The target is the biotin carboxyl carrier protein subunit of acetyl-CoA carboxylase from Solimonas, possibly just one domain of it.

Target sequence: MSARHVRAPATGTVWQLAAELDAPLAAGSVVLYVESMKMEIPATMPQAGRVTAWLVRVGDAVEEGQPLAELG

Starting nanobody, numbered sequentially along the chain: QVQLQESGGGSVQPGGSLTLSCAASGYTDDDYIVGWFRQAPGKENEGVAAIHVKFGVTTYADSVKGRFTISRDNAKDTVYLRMNSLKPEDTAIYYCASDEEALALSLEYEYWGQGTQVTVSS

Backbone model:
Amino acid sequence: MSARHVRAPATGTVWQLAAELDAPLAAGSVVLYVESMKMEIPATMPQAGRVTAWLVRVGDAVEEGQPLAELG
Amino acid sequence: QVQLQESGGGSVQPGGSLTLSCAASGYTDDDYIVGWFRQAPGKENEGVAAIHVKFGVTTYADSVKGRFTISRDNAKDTVYLRMNSLKPEDTAIYYCASDEEALALSLEYEYWGQGTQVTVSS
Repeated sequence: MSARHVRAPATGTVWQLAAELDAPLAAGSVVLYVESMKMEIPATMPQAGRVTAWLVRVGDAVEEGQPLAELG
Repeated sequence: QVQLQESGGGSVQPGGSLTLSCAASGYTDDDYIVGWFRQAPGKENEGVAAIHVKFGVTTYADSVKGRFTISRDNAKDTVYLRMNSLKPEDTAIYYCASDEEALALSLEYEYWGQGTQVTVSS
């Protein structure tokens, strides 16, 4: 079953987006980084696909488990 | 069993405002998405706005950005759509829908309300 979202790996702040919309990505590719406790924690693709929409922007506060991007 | 009930529809003049409510029951947690959809006469159903109930993440269709605001009150298990600056083109039956994993504005939601009419006319 394919996941429809990339979800935040930790509570923190969106630090940097690392993918472009609609670009093909392999499983495990970094989509964005969340800063937590001064550490940059990658949020990664759960399977091959592409990011079709961002639900967050750099600087947004996020909670662990929160959807960050929609996948296609 | 999940059930959704819309309320707040009615008739207003162009430029007016209405707030729609979607009361949800039957979920065991708050990790789900509520979307508002609308269908005007002779047109296809379209996504309007969506909010993740747990996290508050919102998505809006381009046609309503800046005019509509989706919000939640989790103590009441209710999602609201505040519609400002209404235009005749906003006339439609409005539906709320919910799902645990839906893409925000897609029609692939599992549960649907019965709809509430909004009419914008002079």

All structures and binding effects described here are computed predictions rather than measurements.

Q: Trial 1 changes the binder's Phe55 to Tyr, Thr59 to Ser and Leu103 to Pro. In CDR2, Phe55 lies against target Glu63, Gly65, Gln66 and Pro67, while Thr59 grazes target Leu55. In CDR3, Leu103 rests on target Arg4 and Glu70. How does the variant compare with the starting design, our first reference?

A: It ranks far worse, with no reliable placement on the target. That leaves no new contacts to inspect and no way to single out a replacement.

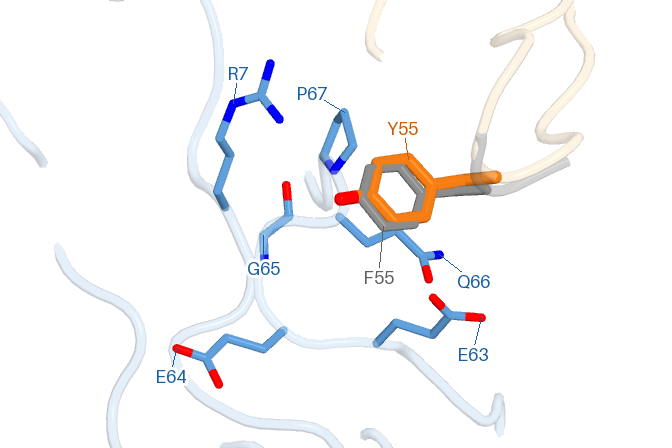
Binder Phe55 to Tyr near target Arg7 and Glu63 to Pro67, with the old side chain gray, the new one orange and target residues blue. Each close-up shows one of several predicted models, with close polar atoms joined by dashes; some don't hold up in repeat predictions, and the text doesn't count them.

Q: Trial 2 tries Asp31 to Glu, Phe55 to Trp and Thr59 to Tyr. Asp31, in CDR1, forms a salt bridge with target Arg7, and the other two sit as just described. What do larger side chains do here?

A: They are predicted to impair binding severely, and the docking becomes uncertain. Glu keeps the charge, so extra length or bulk at any of these sites may be responsible.

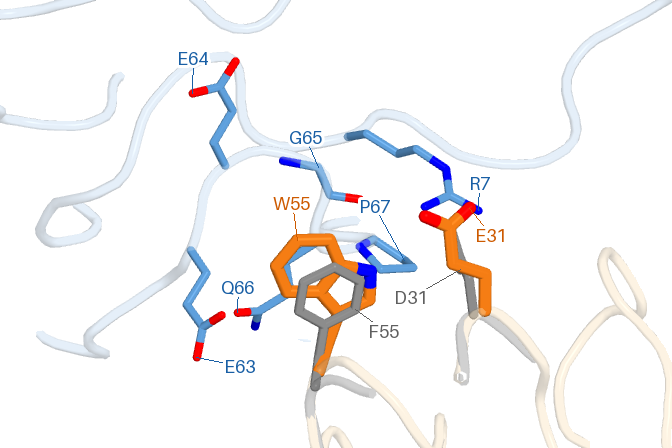
Binder Phe55 to Trp and Asp31 to Glu, overlaid on the reference pose near target Arg7 and Glu63 to Pro67.

Q: Trial 3 combines Thr58 to Ala, Glu101 to Asp and Ala104 to Ser. Thr58 has no lasting target contact. In CDR3, Glu101 hydrogen-bonds to target His5 and pairs with Arg7, while the Ala104 backbone hydrogen-bonds to target Glu70. What is the effect?

A: The set is computed to be highly unfavorable, yielding no dependable complex. Each replacement is chemically modest, and the contacts do not reveal the cause.

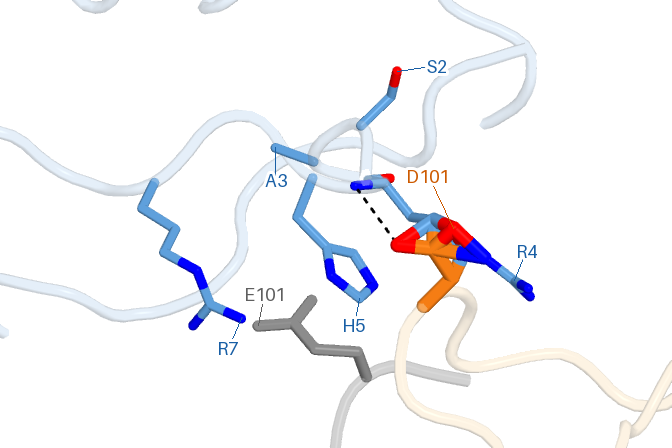
Binder Glu101 to Asp near target Arg4, His5 and Arg7.

Q: Trial 4 makes His52 to Phe, Phe55 to Tyr and Leu103 to Pro. His52, in CDR2, touches target Pro67. Phe55 covers the target's Glu63 to Pro67 loop, and Leu103 meets target Arg4 and Glu70. How does this fare?

A: It ranks better, and all three replacements enter the reference. Phe52 reaches target His5 and Leu55 as well as Pro67. Tyr55 keeps the loop packing and adds a hydrogen bond to the target's Gly65 backbone. Pro103 retains only Arg4, and the Asp31 salt bridge and the Glu101 bond to His5 disappear.

Trial 1 also had Tyr55 and Pro103, which suggests that broader nonpolar packing by Phe52 matters, although the two variants differ at position 59 too.

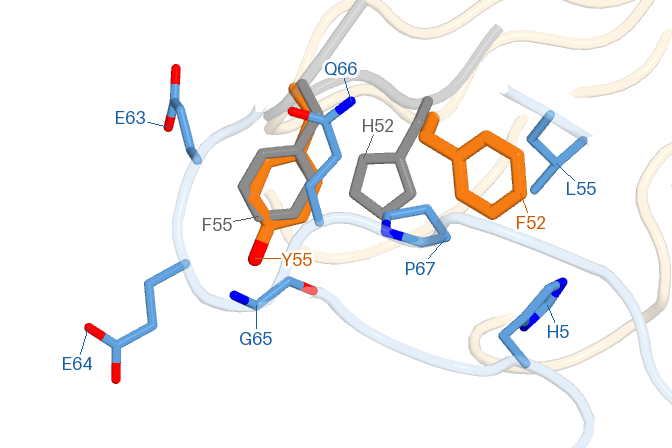
Binder Phe55 to Tyr and His52 to Phe near target His5, Leu55 and Glu63 to Pro67.

Q: Trial 5 changes only Glu101 to Lys. Glu101 still forms its salt bridge with target Arg7. What does reversing the charge do?

A: The modelled interaction gets weaker. Lys101 loses the bridge and merely brushes target Arg4 and His5. A positive side chain probably fits poorly between two arginines.

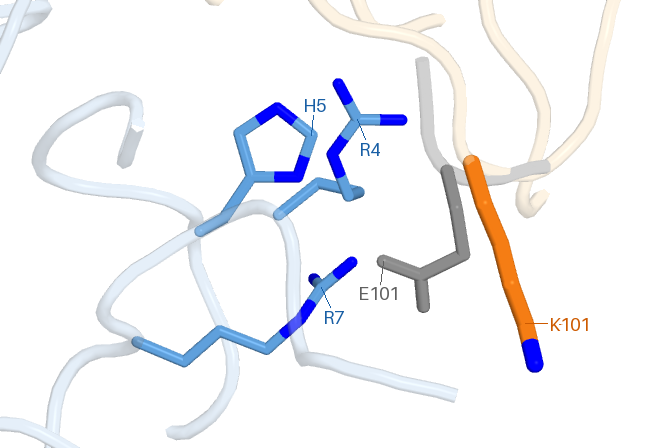
Binder Glu101 to Lys near target Arg4, His5 and Arg7.

Q: Trial 6 brings Tyr55 to Asp, Ala102 to Met and Pro103 to Lys. Tyr55 covers the target loop and bonds to Gly65, Ala102 grazes target His5, and Pro103 leans on target Arg4. What follows?

A: The variant underperforms badly in silico and finds no convincing position. Asp55 would trade a ring for a negative charge near target Glu63, and Lys103 might repel Arg4.

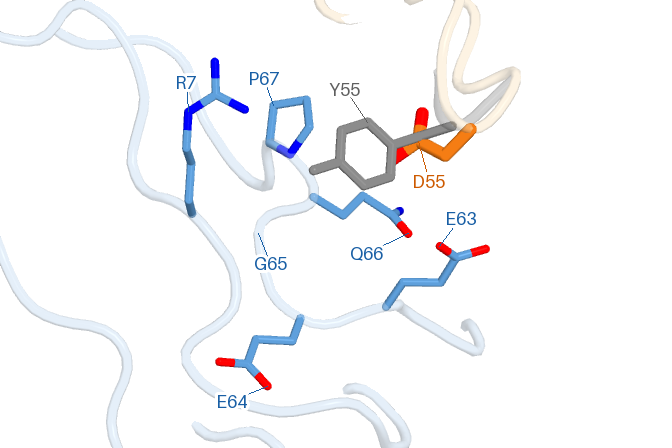
Binder Tyr55 to Asp, overlaid on the reference pose near target Arg7 and Glu63 to Pro67.

Q: Trial 7 tests Phe52 to Gln, Glu101 to Gln and Pro103 to His. Phe52 contacts target His5, Leu55 and Pro67, Glu101 pairs with target Arg7, and Pro103 meets target Arg4. Where does it rank?

A: It ranks much worse, and its binding mode is unresolved. Losing an aromatic ring and a salt bridge together is a plausible cause, though His103 may contribute.

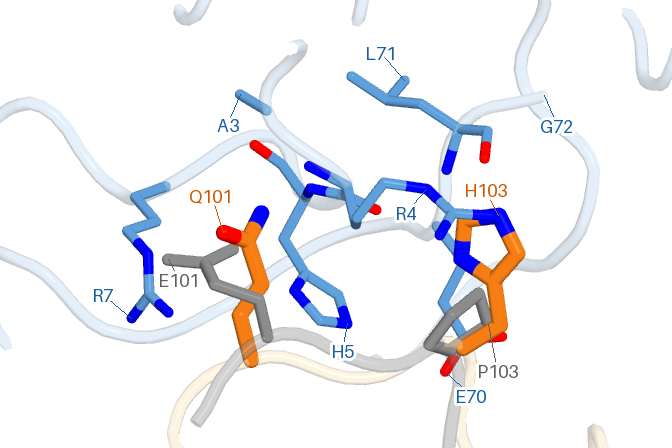
Binder Pro103 to His and Glu101 to Gln, overlaid on the reference pose near target Arg4, His5, Arg7 and Glu70.

Q: Trial 8 introduces Tyr55 to Leu, Thr59 to Ser and Pro103 to Lys. The old residues respectively cover the target's Gly65 loop, skim its Leu55 and rest on its Arg4. What happens?

A: The modelled interaction gets far weaker, with no trustworthy docking. Leu is hydrophobic but lacks tyrosine's flat face and hydroxyl. Lys103, shared with trial 6, is another suspect.

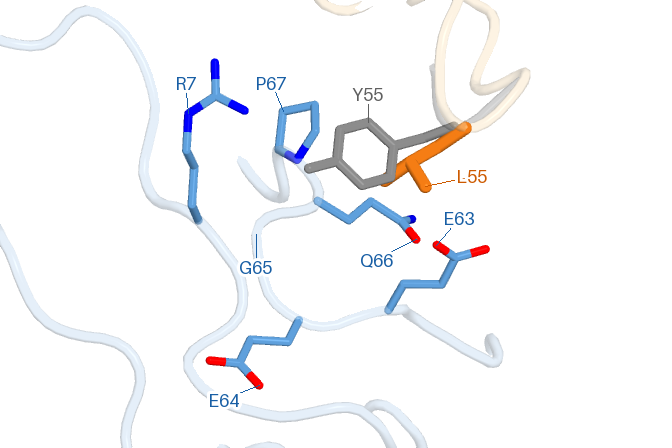
Binder Tyr55 to Leu, overlaid on the reference pose near target Arg7 and Glu63 to Pro67.

Q: Trial 9 alters CDR3 with Glu101 to Met, Ala102 to Gly and Pro103 to Asn. The old residues meet target Arg7, His5 (lightly) and Arg4, respectively. How does binding respond?

A: These replacements are predicted to impair it greatly, and no clear complex emerges. Met cannot form the salt bridge, while gaining glycine and losing proline may loosen the loop.

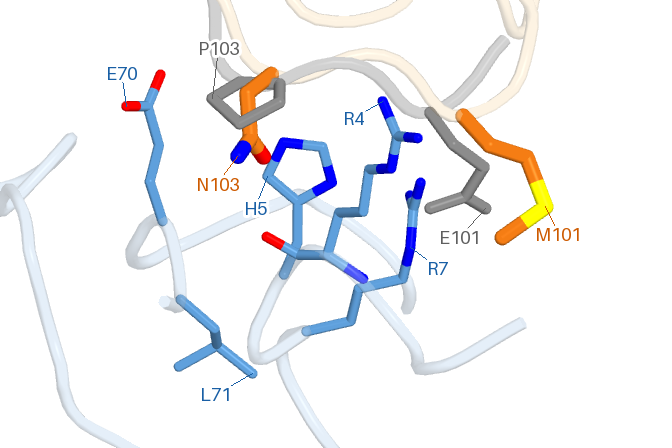
Binder Pro103 to Asn and Glu101 to Met near target Arg4, His5, Arg7 and Glu70.

Q: Trial 10 uses Phe52 to Asp, Tyr55 to Phe and Pro103 to Glu. Both rings touch target Pro67, Tyr55 bonds to target Gly65, and Pro103 contacts target Arg4. What is the result?

A: The combination is computed to be very unfavorable and cannot be placed reliably. Phe55 was compatible with the starting complex, so suspicion falls more on Asp52 at a largely nonpolar patch, or on Glu103 near target Glu70.

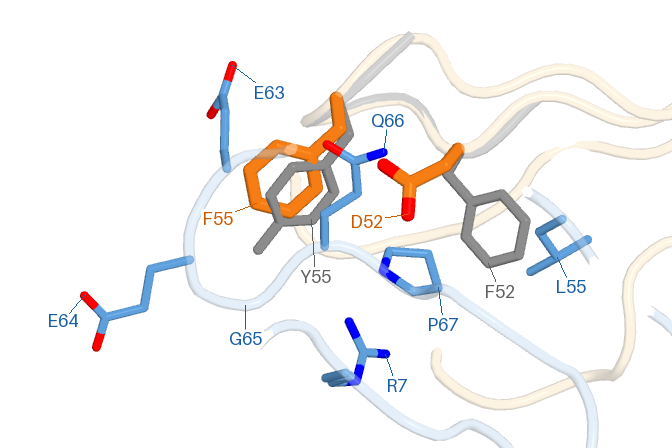
Binder Tyr55 to Phe and Phe52 to Asp, overlaid on the reference pose near target Leu55 and Glu63 to Pro67.

Q: Trial 11 makes Ile33 to Trp, Phe52 to Leu and Ala102 to Lys. Ile33, in CDR1, and Ala102 each graze target His5, which Phe52 contacts along with Leu55 and Pro67. How do they do?

A: The variant falls far below the reference in silico, without a credible pose. Two bigger side chains may crowd His5, and Leu52 may cover less surface than the ring.

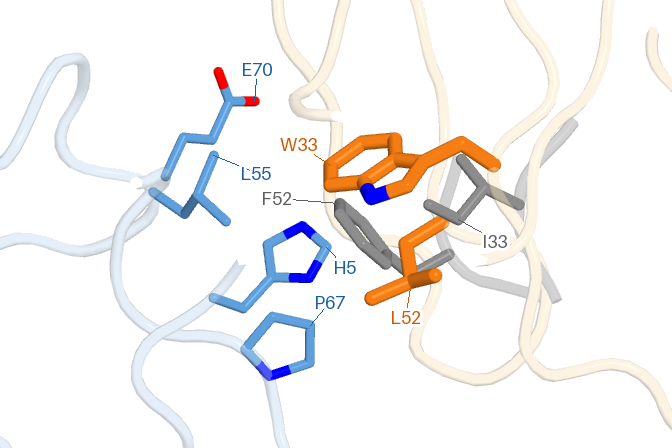
Binder Phe52 to Leu and Ile33 to Trp near target His5, Leu55, Pro67 and Glu70.

Q: Trial 12 joins Thr59 to Ser, Glu101 to Asp and Leu107 to Gly. Thr59 skims target Leu55, Glu101 pairs with target Arg7, and Leu107, in CDR3, has no persistent target contact. What do smaller side chains do here?

A: They are predicted to improve binding, and all three join the reference. Asp101 keeps the Arg7 bridge, nestles against target Arg4 and hydrogen-bonds to its backbone. It also bonds to target His5 through both side chain and backbone. Binder Asp31 regains its bridge to Arg7, while contacts at 59 and 107 are unchanged.

The shorter acid may let CDR3 sit closer, but its effect is not isolated. Asp101 and Ser59 both appeared in poorly ranked variants, so context seems to matter.

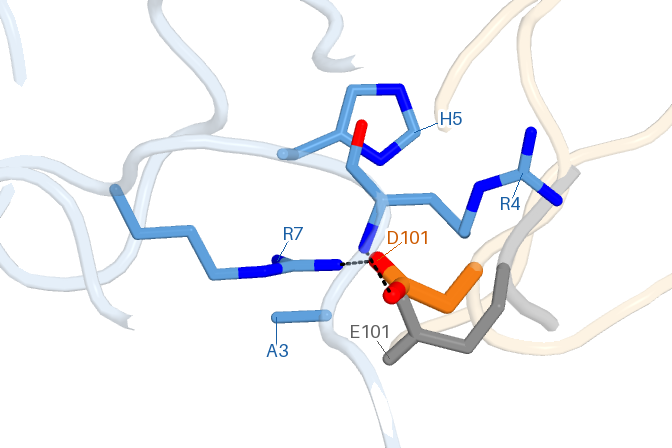
Binder Glu101 to Asp near target Ala3, Arg4, His5 and Arg7.

Q: Trial 13 changes only Tyr55 to Lys. Tyr55 lies across target Glu63, Gly65, Gln66 and Pro67 and bonds to the Gly65 backbone. How does a positive charge fare there?

A: It ranks far worse, and the model no longer settles on a complex. Any attraction to Glu63 apparently cannot make up for the ring's packing and hydrogen bond.

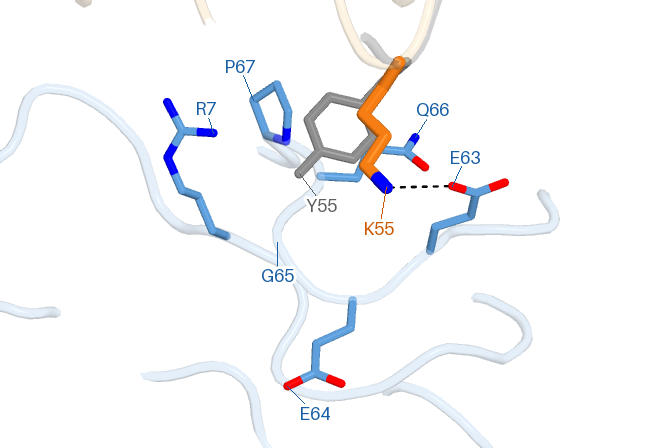
Binder Tyr55 to Lys near target Arg7 and Glu63 to Pro67.

Q: Trial 14 changes only Leu105 to Phe. This CDR3 residue has no regular contact with the target. What is the effect?

A: The modelled interaction gets stronger, and Phe105 is carried forward. It makes no regular target contact either, so the contacts do not explain the gain. It might support the loop's shape.

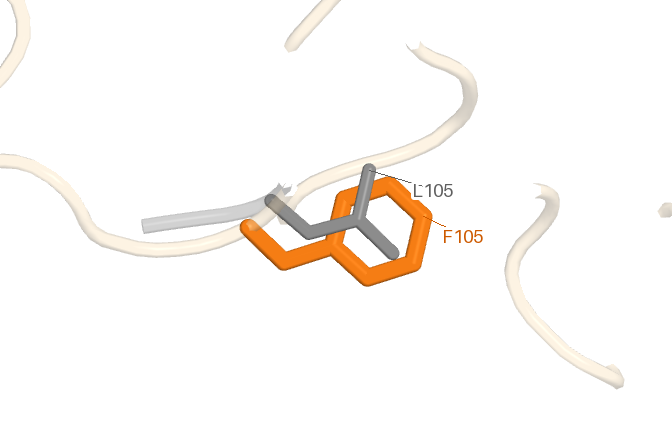
Binder Leu105 to Phe, with no target residue near enough to be drawn.

Q: Trial 15 tries Phe52 to Ile, Tyr55 to Glu and Asp101 to Phe. Phe52 now touches target His5 and Pro67, Tyr55 covers the target's Gly65 loop, and Asp101 engages target Arg4, His5 and Arg7. What comes of it?

A: The set is computed to be strongly unfavorable, leaving the pose undefined. Both CDR2 rings and the acid at 101 go at once, and any of those losses could be responsible.

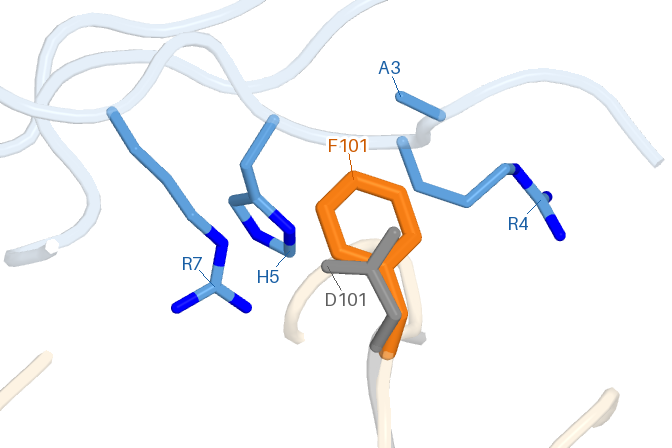
Binder Asp101 to Phe, overlaid on the reference pose near target Arg4, His5 and Arg7.

Q: Trial 16 changes only Asp31 to Gln. Asp31 forms a salt bridge with target Arg7. How does a neutral amide compare?

A: It underperforms in silico, so Asp31 stays. Gln31 holds no lasting target contact, suggesting that the charge pair contributes.

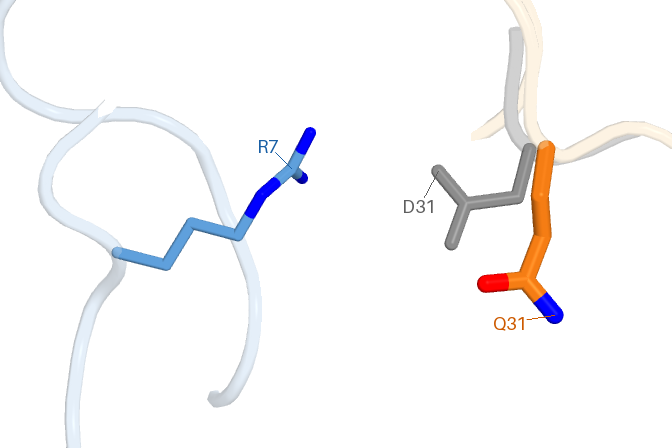
Binder Asp31 to Gln near target Arg7.

The best design overall is the trial 14 variant, which ranks far better than the start and has a confidently predicted interface. It carries His52 to Phe, Phe55 to Tyr, Thr59 to Ser, Glu101 to Asp, Leu103 to Pro, Leu105 to Phe and Leu107 to Gly.

Final sequence: QVQLQESGGGSVQPGGSLTLSCAASGYTDDDYIVGWFRQAPGKENEGVAAIFVKYGVTSYADSVKGRFTISRDNAKDTVYLRMNSLKPEDTAIYYCASDEDAPAFSGEYEYWGQGTQVTVSS

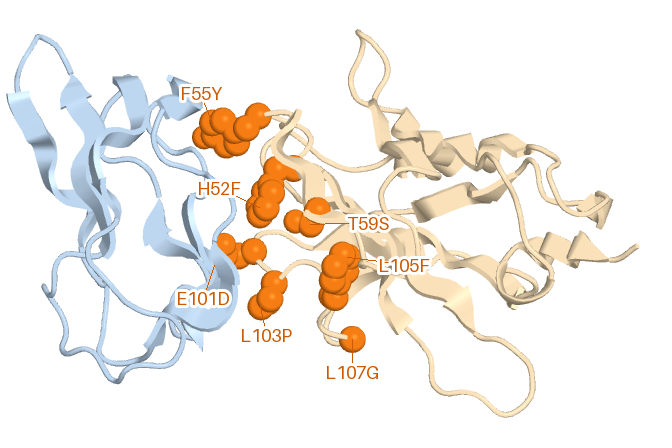
The final complex, with the target pale blue, the binder pale orange and side chains that differ from the start as orange spheres.

Against this target, the predictions favor acids at binder positions 31 and 101 to pair with target Arg7, with Asp101 also bonding to Arg4 and His5. They favor aromatic rings in CDR2: Phe52 on target His5 and Pro67, and Tyr55 across the Glu63 to Pro67 loop, bonding to Gly65. Binder Val57 adds packing on target Leu55 and Gln66. In the final model, Pro103 rests on target Arg4 and Glu70, and the Ala104 backbone bonds to Glu70, though neither residue was tested alone. Phe105 is favored without steady target contact.

The clearest things to avoid, judging by single replacements, are Lys at 55 or 101 and neutral Gln at 31. Variants that lose a ring at 52 or 55, put a charge at 103 or add bulk around target His5 also rank poorly, but that evidence comes mostly from combined replacements and is less certain.